A nanobody against an archaeal ACT domain

A lone tryptophan sits on one strand of our target, an ACT domain-containing protein from Archaea. Around it, a helix, neighboring strands and several loops make up the binding site. Every structure and outcome here is computed, and none was measured.

The target sequence: MTADSETKEIKITPVGLDEQRKPIKLRITMEDAPGSLAKIASTFGSLGISLMYGESVIIEKEKKAMWTVISPTPDISLDELEQKLKDEGDALNVEVVPL

The starting nanobody: EVQLQASGGGLVQAGGSLRLSCAASGRTYDSLLMAWFRQAPGKEREFVTAINLFFGGTSYTDSVKGRFTISRDNAKNTVYLEMNSLKPEDTAVYYCATSRRFEIGKPPPPELFDYWGQGTQVTVSS

Here is the predicted structure of the unmutated complex.
């Protein structure tokens, strides 16, 4: 802090919190079946991504489920992440949504 | 529908050890978190420890850190709670629970959990 300390300016120096490290929120649709969620989780694991939040919800029993996750900023592009989730995780849809 | 069976409780002397098990059956494939809670007579149910079922991260309430260890058998829907250096304050009914939700950095509130086991009594005598 090199400025008016009396004005109670708070120096915010978030460790690793530049714009490149903002988390993203995803909605991932998949089949509601044994193993579906595990394939999605395994895809994040293979990319070295530790999810910050996750919730699974059944949209249509035995047909469609959705996983809402908050991920740290990935090292790959969002298009590449979506493609891997579809190809390796068998995701039906991947949507980036507001936090 | 998930059914949870907690077992392994009993009477033990202070300083002793117990190992609890929580076996899950039914529709378990979308559970993300398993946890142990405890409830002493006349008190509210409190969080003890949790494990993320896909990524392995664990969390513990402060009063059990270094004494309790949560773990999971890789091949099945069972978690364990190894309790060492037990104190009379640890006397409670221990409940396991599962959730389709997890969040890093917070002790999970009971409302996060979708399914609960019946519990197993742990009694630690002086």
């Amino acid at each position: 802090m090199t400025a008016d300390s009396e004005t109670k300016e708070i120096k915010i120096t978030p460790v690793g919190l530049d714009e490149q490290r903002k988390p993203i929120k995803l909605r991932i649709t998949m089949e509601d079946a044994p193993g579906s969620l595990a394939k999605i989780a395994s895809t994040f694991g293979s990319l070295g991504i530790s999810l910050m939040y996750g919730e699974s919800v059944i949209i249509e029993k035995e047909k469609k489920a959705m996983w809402t996750v908050i991920s740290p900023t990935p090292d790959i592009s969002l298009d590449e992440l979506e493609q891997k989730l579809k190809d390796e995780g068998d995701a039906l849809n991947v949507e980036v949504v507001p936090l | 529908e998930v059914q949870l069976q907690a077992s392994g409780g009993g009477l033990v002397q202070a300083g002793g050890s117990l190992r609890l098990s929580c076996a899950a059956s039914g529709r378990t494939y979308d559970s993300l978190l398993m946890a142990w809670f405890r409830q002493a007579p006349g008190k509210e149910r409190e969080f003890v420890t949790a494990i993320n079922l896909f990524f392995g991260g664990t969390s513990y309430t402060d009063s059990v850190k270094g004494r309790f260890t949560i773990s999971r058998d890789n091949a099945k829907n069972t978690v364990y709670l190894e309790m060492n250096s037990l104190k009379p304050e640890d006397t409670a009914v221990y409940y396991c629970a599962t959730s389709r939700r997890f969040e890093i950095g917070k002790p999970p509130p009971p409302e996060l959990f979708d399914y609960w086991g019946q519990g197993t009594q742990v009694t630690v005598s002086s």

Numbering runs sequentially along each chain, with no antibody scheme. Every swap is in the binder, and each mutant is made from and compared with the best design so far, the incumbent.

Suppose we can only afford mutants that improve binding. Does E111S qualify, replacing a CDR3 glutamate that has no steady target contact? It doesn't; predicted binding is flat. The serine makes no steady contact either, which probably explains the indifference.

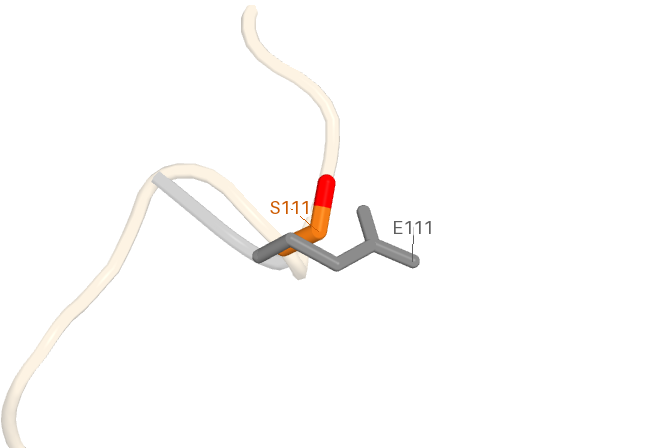
E111S, with no target residue near enough to draw; close-ups show old side chains in gray, new ones in orange and target residues in blue. The close-ups each come from a single predicted structure, whose polar contacts are dashed; the description keeps to bonds found in a majority of the models.

In CDR1, D30 hydrogen-bonds through backbone to the target's S56. In CDR3, F102 rests on the target's L51, Y53 and G54 and shares a backbone hydrogen bond with G54. Does D30G with F102E gain or lose affinity? It is predicted to lose heavily, and no reliable pose emerges. A charge probably suits the ring's nonpolar seat poorly, though either swap could be responsible.

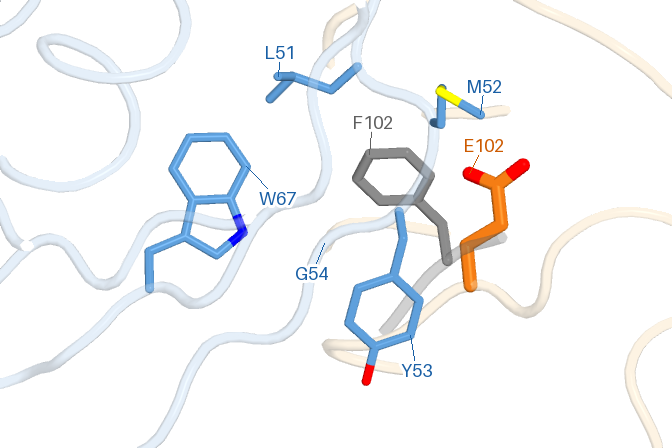
F102E, laid onto the earlier pose, with the target's L51, Y53 and G54.

CDR3's E103 leans on the target's Y53. Up, down or flat: what does E103I do to predicted binding? Down. The isoleucine keeps Y53 and adds the target's I10, which the binder's L112 now also touches. These extra contacts don't explain the loss.

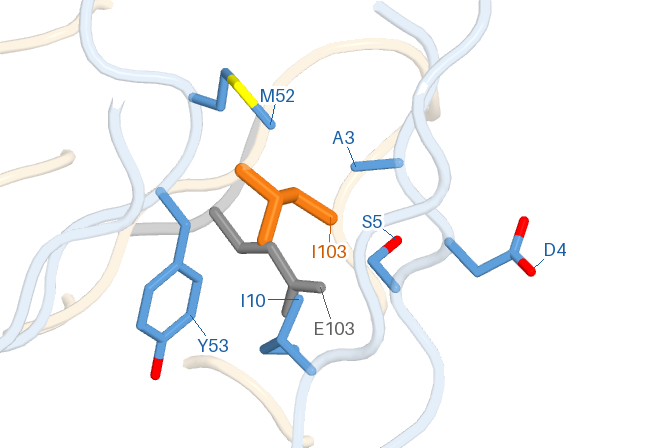
E103I with the target's I10, M52 and Y53.

CDR1's Y29 covers the target's loop residues A33 and P34, while CDR2's F55 meets the target's A41, L51 and W67, our tryptophan. Does Y29L with F55Y damage the interface? Yes, predicted binding suffers badly, and the pose becomes uncertain. Leucine offers the proline no flat ring, and tyrosine brings a hydroxyl to a greasy patch; either might hurt.

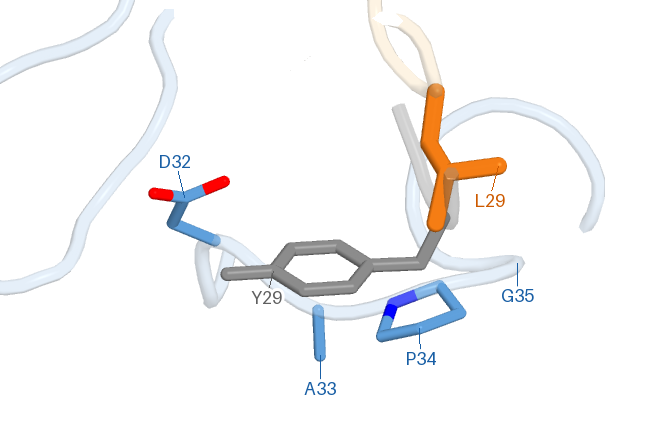
Y29L with the target's A33 and P34.

D30 has its bond to the target's S56, and CDR3's R101 lies against the target's E55. Is D30A with R101N worth paying for? It isn't; predicted binding falls steeply, with no dependable pose. Asparagine lacks arginine's reach and positive charge beside that glutamate, a plausible cause we cannot separate from D30A.

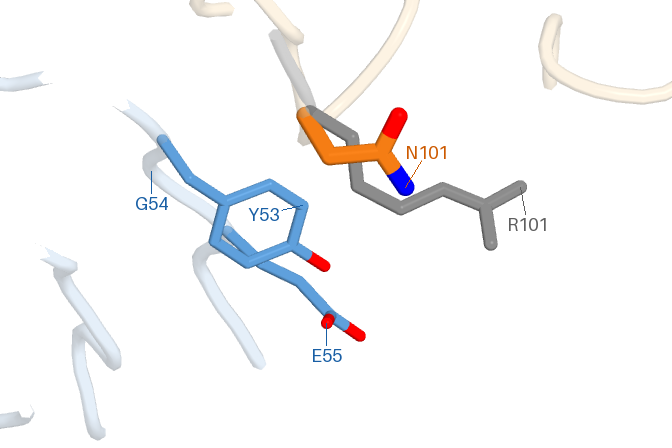
R101N with the target's Y53, G54 and E55.

CDR1's R27 forms a salt bridge with the target's D32, and F55 occupies the patch by the target's L51. Is affinity gained or lost with R27I and F55K? Much is lost in the prediction, and the binder cannot be placed reliably. The pair removes a charge from an acidic partner and sets one among nonpolar residues, both probably costly.

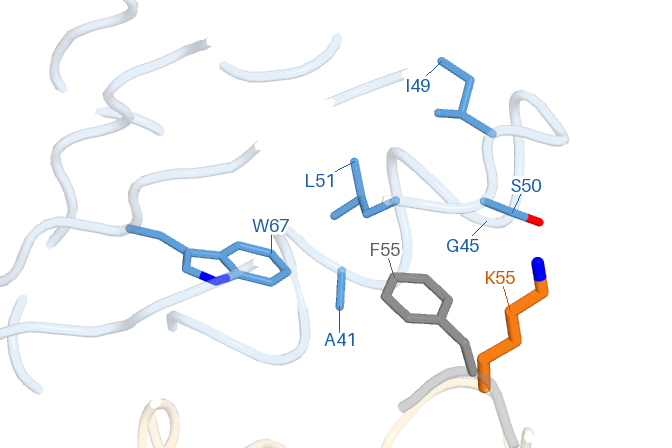
F55K, laid onto the earlier pose, with the target's A41, L51 and W67.

Now take R27Q alone, at that salt bridge to the target's D32. Up, down or flat? Down, by prediction. Glutamine hydrogen-bonds to D32 and touches the target's I58, but a neutral partner apparently cannot replace the attraction of opposite charges.

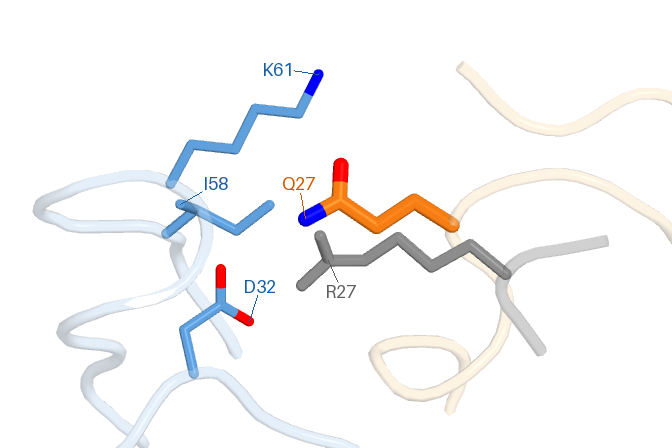
R27Q with the target's D32, I58 and K61.

Does F55L, replacing the ring that spans the target's A41, L51 and W67, harm the interface? Yes, binding is expected to suffer. Leucine reaches only L51. It is still hydrophobic, so size or shape probably matters here too.

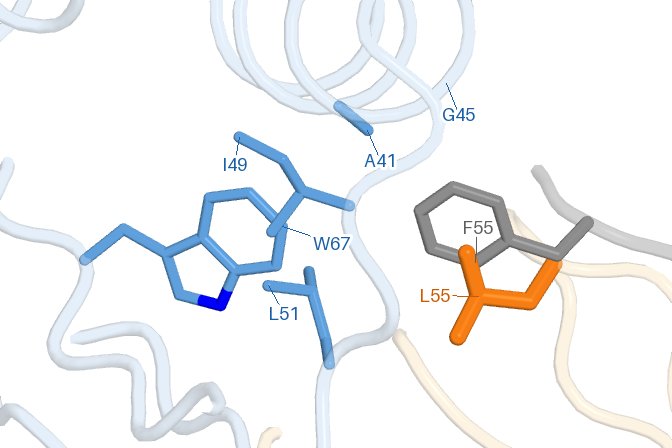
F55L with the target's A41, L51 and W67.

CDR1's L32 touches the target's L37, G54, E55 and W67, and CDR2's F54 lies on the target's helix at L37, A38 and A41. Does L32H with F54I earn its cost? It does; predicted binding rises, and this becomes the incumbent. The histidine sits against the target's G54 and S56 and hydrogen-bonds to W67. The isoleucine keeps only L37, and the binder's F55 loses W67. The new hydrogen bond may outweigh the lost packing, but neither swap is tested alone.

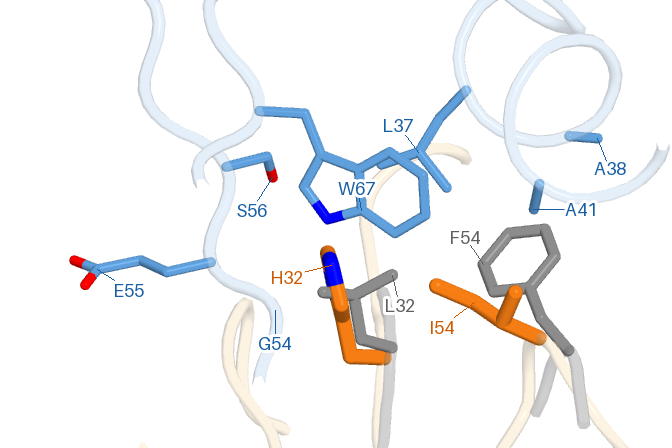
L32H and F54I with the target's L37, A41, G54, S56 and W67.

R27 now touches the target's I58 and K61 besides bridging to D32. Y29 hydrogen-bonds to D32 while covering A33 and P34, R101 forms a salt bridge with the target's E55, and CDR3's I104 holds the target's M52 by packing and a backbone hydrogen bond. Do R27S, Y29F, R101K and I104G together gain or lose affinity? They lose a great deal of predicted affinity. Serine has no steady contact, phenylalanine meets the target's A33 and A65, lysine touches E55 without the bridge, and glycine keeps only the backbone bond. Losing both links to D32 probably contributes.

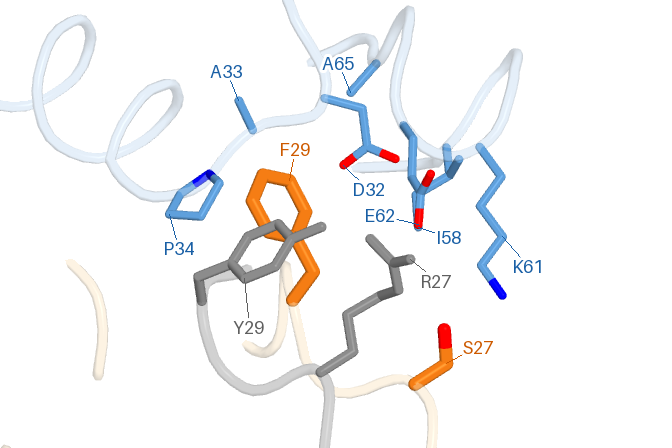
Y29F and R27S with the target's D32, A33, P34 and A65.

The binder's I54 touches just the target's L37. Does I54L send predicted binding up, down or nowhere? Up, and it joins the incumbent. Leucine reaches the target's L37, A41 and W67. It has the same atoms as isoleucine but branches farther from the backbone, so the gain probably comes from fit.

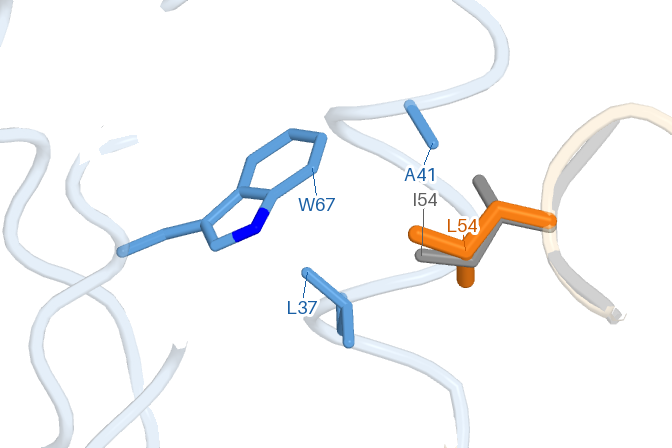
I54L, with the old binder laid onto the new pose, beside the target's L37, A41 and W67.

R27 and Y29 grip the target's D32 loop, D30 now sits near the like charge of D32, and F102 covers the target's L51, Y53 and G54. Would R27Y, Y29S, D30L and F102Y damage the interface? Yes, severely, in the prediction. Y27 hydrogen-bonds to the loop and covers A33 and P34, which S29 only grazes. L30 meets the target's L37, S56 and I58, while Y102 loses L51. The new contacts apparently cannot repay the lost salt bridge and packing.

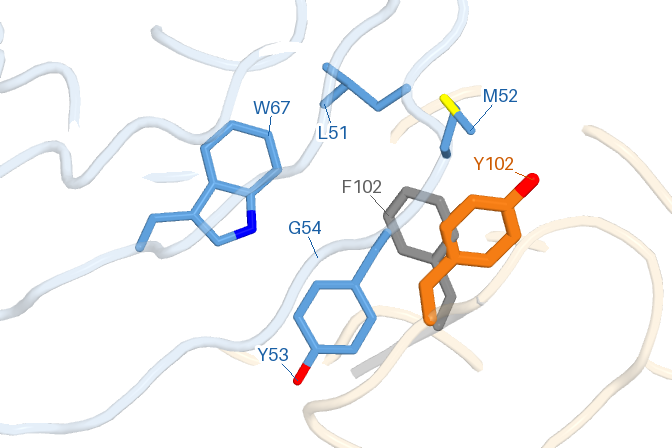
F102Y with the target's L51, Y53 and G54.

R27 bridges to the target's D32, whereas CDR3's G105 has no steady contact. Would you spend on R27Y with G105T? Better not; predicted binding drops sharply. The pose shifts, with tyrosine hydrogen-bonding to D32 and touching the target's I58, and threonine making no steady contact. The missing charge may be the cause, or the loop may need glycine's flexibility.

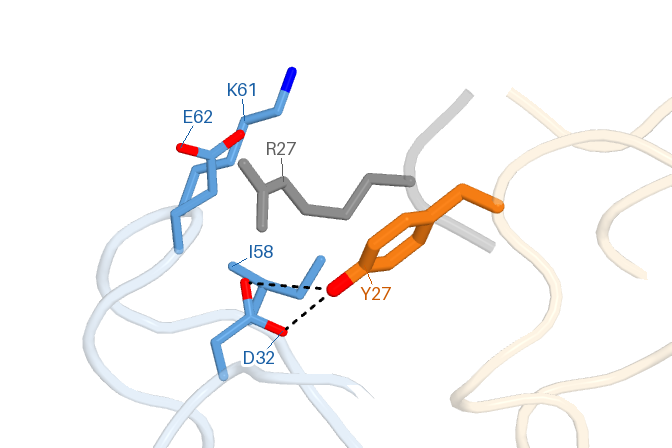
R27Y with the target's D32, I58 and K61.

What about R27L with F55Y, changing the partner of the target's D32 and the ring on the target's A41 and L51: gain or loss? A large predicted loss, without a trustworthy pose. Leucine cannot pair with aspartate, so the tyrosine's share of the damage is unclear.

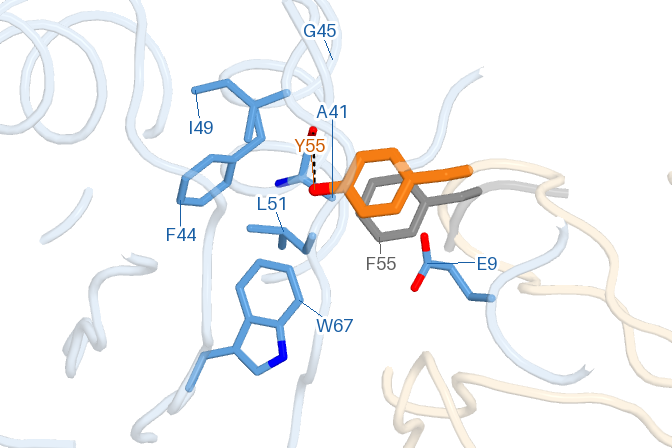
F55Y with the target's A41, F44, L51 and W67.

E111 still lacks a steady target contact. On the present incumbent, is E111S up, down or flat? Flat, says the prediction, and the incumbent stays. Serine again finds no lasting partner.

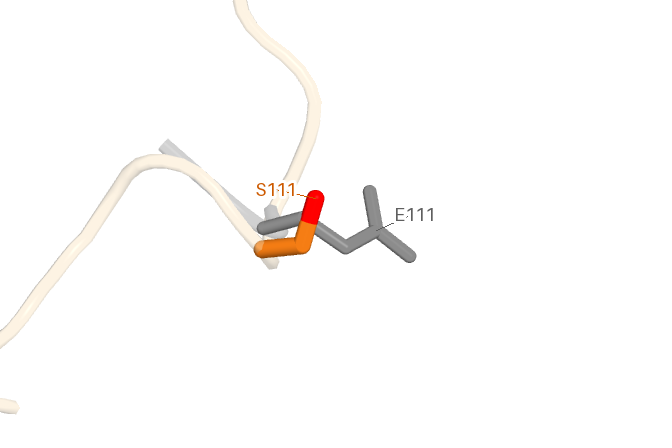
E111S, with no target residue close enough to draw.

In CDR3, E103 touches the target's Y53 and I104 holds the target's M52, while K106 and E111 have no steady contacts. Do E103I, I104E, K106I and E111S together damage the interface? No, predicted binding benefits, and all four pass into the incumbent. I103 only brushes M52 and Y53, E104 keeps both the packing and the backbone bond to M52, and I106 and S111 make no steady contact. The contacts don't explain the gain. E103I alone hurt an earlier design, so a swap's effect may depend on its company.

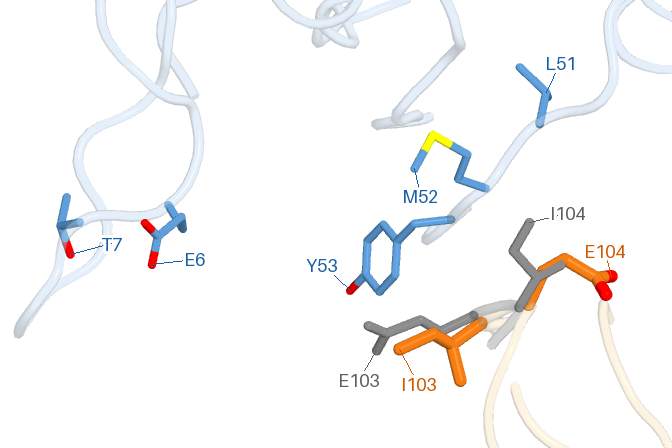
I104E and E103I with the target's M52 and Y53.

Y29 holds the target's D32, A33 and P34, and F102 the target's L51, Y53 and G54. Does Y29G with F102N merit our budget? It doesn't; predicted binding falls far, and no convincing pose is found. Removing both rings probably strips too much packing from two separate parts of the site.

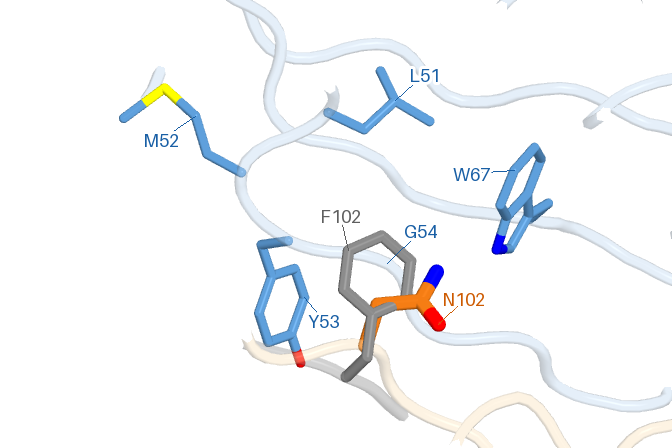
F102N, laid onto the earlier pose, with the target's L51, Y53 and G54.

R27 pairs with the target's D32, near the like charge of K61, and R101 lies along the target's E55. Does R27Q with R101H gain or lose affinity? Predicted affinity is far lower. Glutamine merely skims K61, while histidine still touches E55. Since R27Q hurt alone, the broken salt bridge is probably part of the reason.

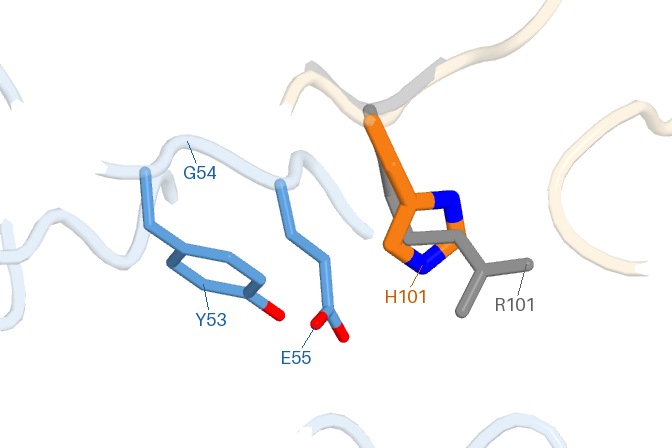
R101H, with the old binder laid onto the new pose, beside the target's Y53, G54 and E55.

R27 has its bridge to the target's D32, and F102 its seat on the target's L51, Y53 and G54. Up, down or flat for R27P with F102L? Far down, as computed. Proline makes no steady contact, and leucine keeps only the backbone bond to G54. That bond apparently cannot make up for the lost charge and ring.

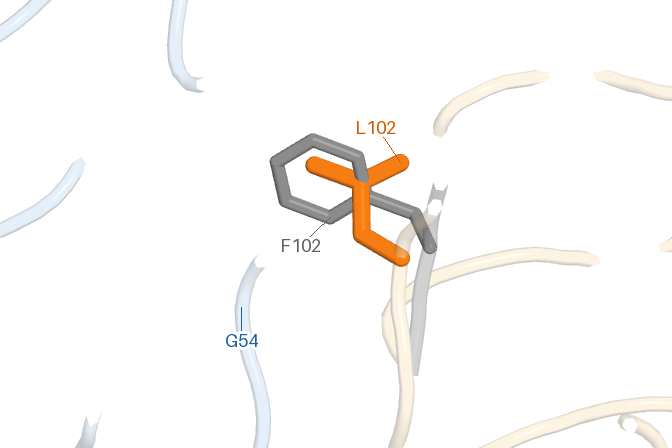
F102L, with the old binder laid onto the new pose, beside the target's G54.

The best design overall carries L32H, F54L, E103I, I104E, K106I and E111S. It is predicted to bind far better than the start, with a confidently modelled interface.

Its sequence: EVQLQASGGGLVQAGGSLRLSCAASGRTYDSHLMAWFRQAPGKEREFVTAINLLFGGTSYTDSVKGRFTISRDNAKNTVYLEMNSLKPEDTAVYYCATSRRFIEGIPPPPSLFDYWGQGTQVTVSS

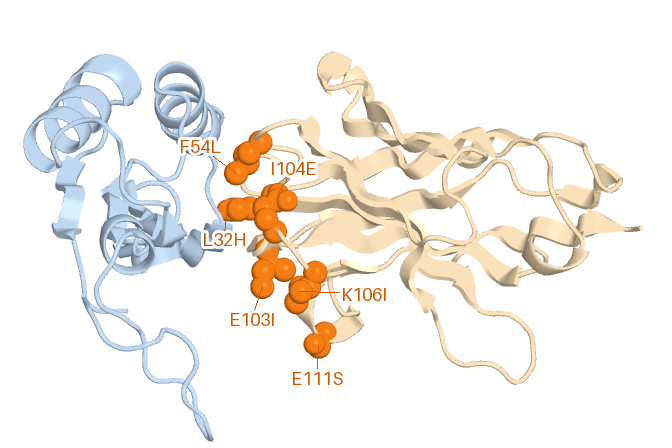
The final complex, with the target in pale blue, the binder in pale orange and side chains that differ from the start as orange spheres.

So what does this target want? At its D32 loop, the predictions favor the binder's R27 for a salt bridge and Y29 for a hydrogen bond and a ring over A33 and P34. Around its W67 and helix, they favor a hydrogen-bonding histidine at binder position 32, leucine over isoleucine at 54, and phenylalanine at 55, which ends up against the target's A41, F44 and L51. Along the target's strand, they favor backbone hydrogen bonds from binder positions 100, 102 and 104 to S56, G54 and M52, with R101 beside E55 and F102 covering L51 and Y53.

They disfavor neutralizing R27 or shrinking F55, each of which hurts alone. Replacing Y29, D30, R101 or F102, or making position 55 polar, also looks risky, though those swaps come only in combination. Extra contacts alone are no promise of better predicted binding.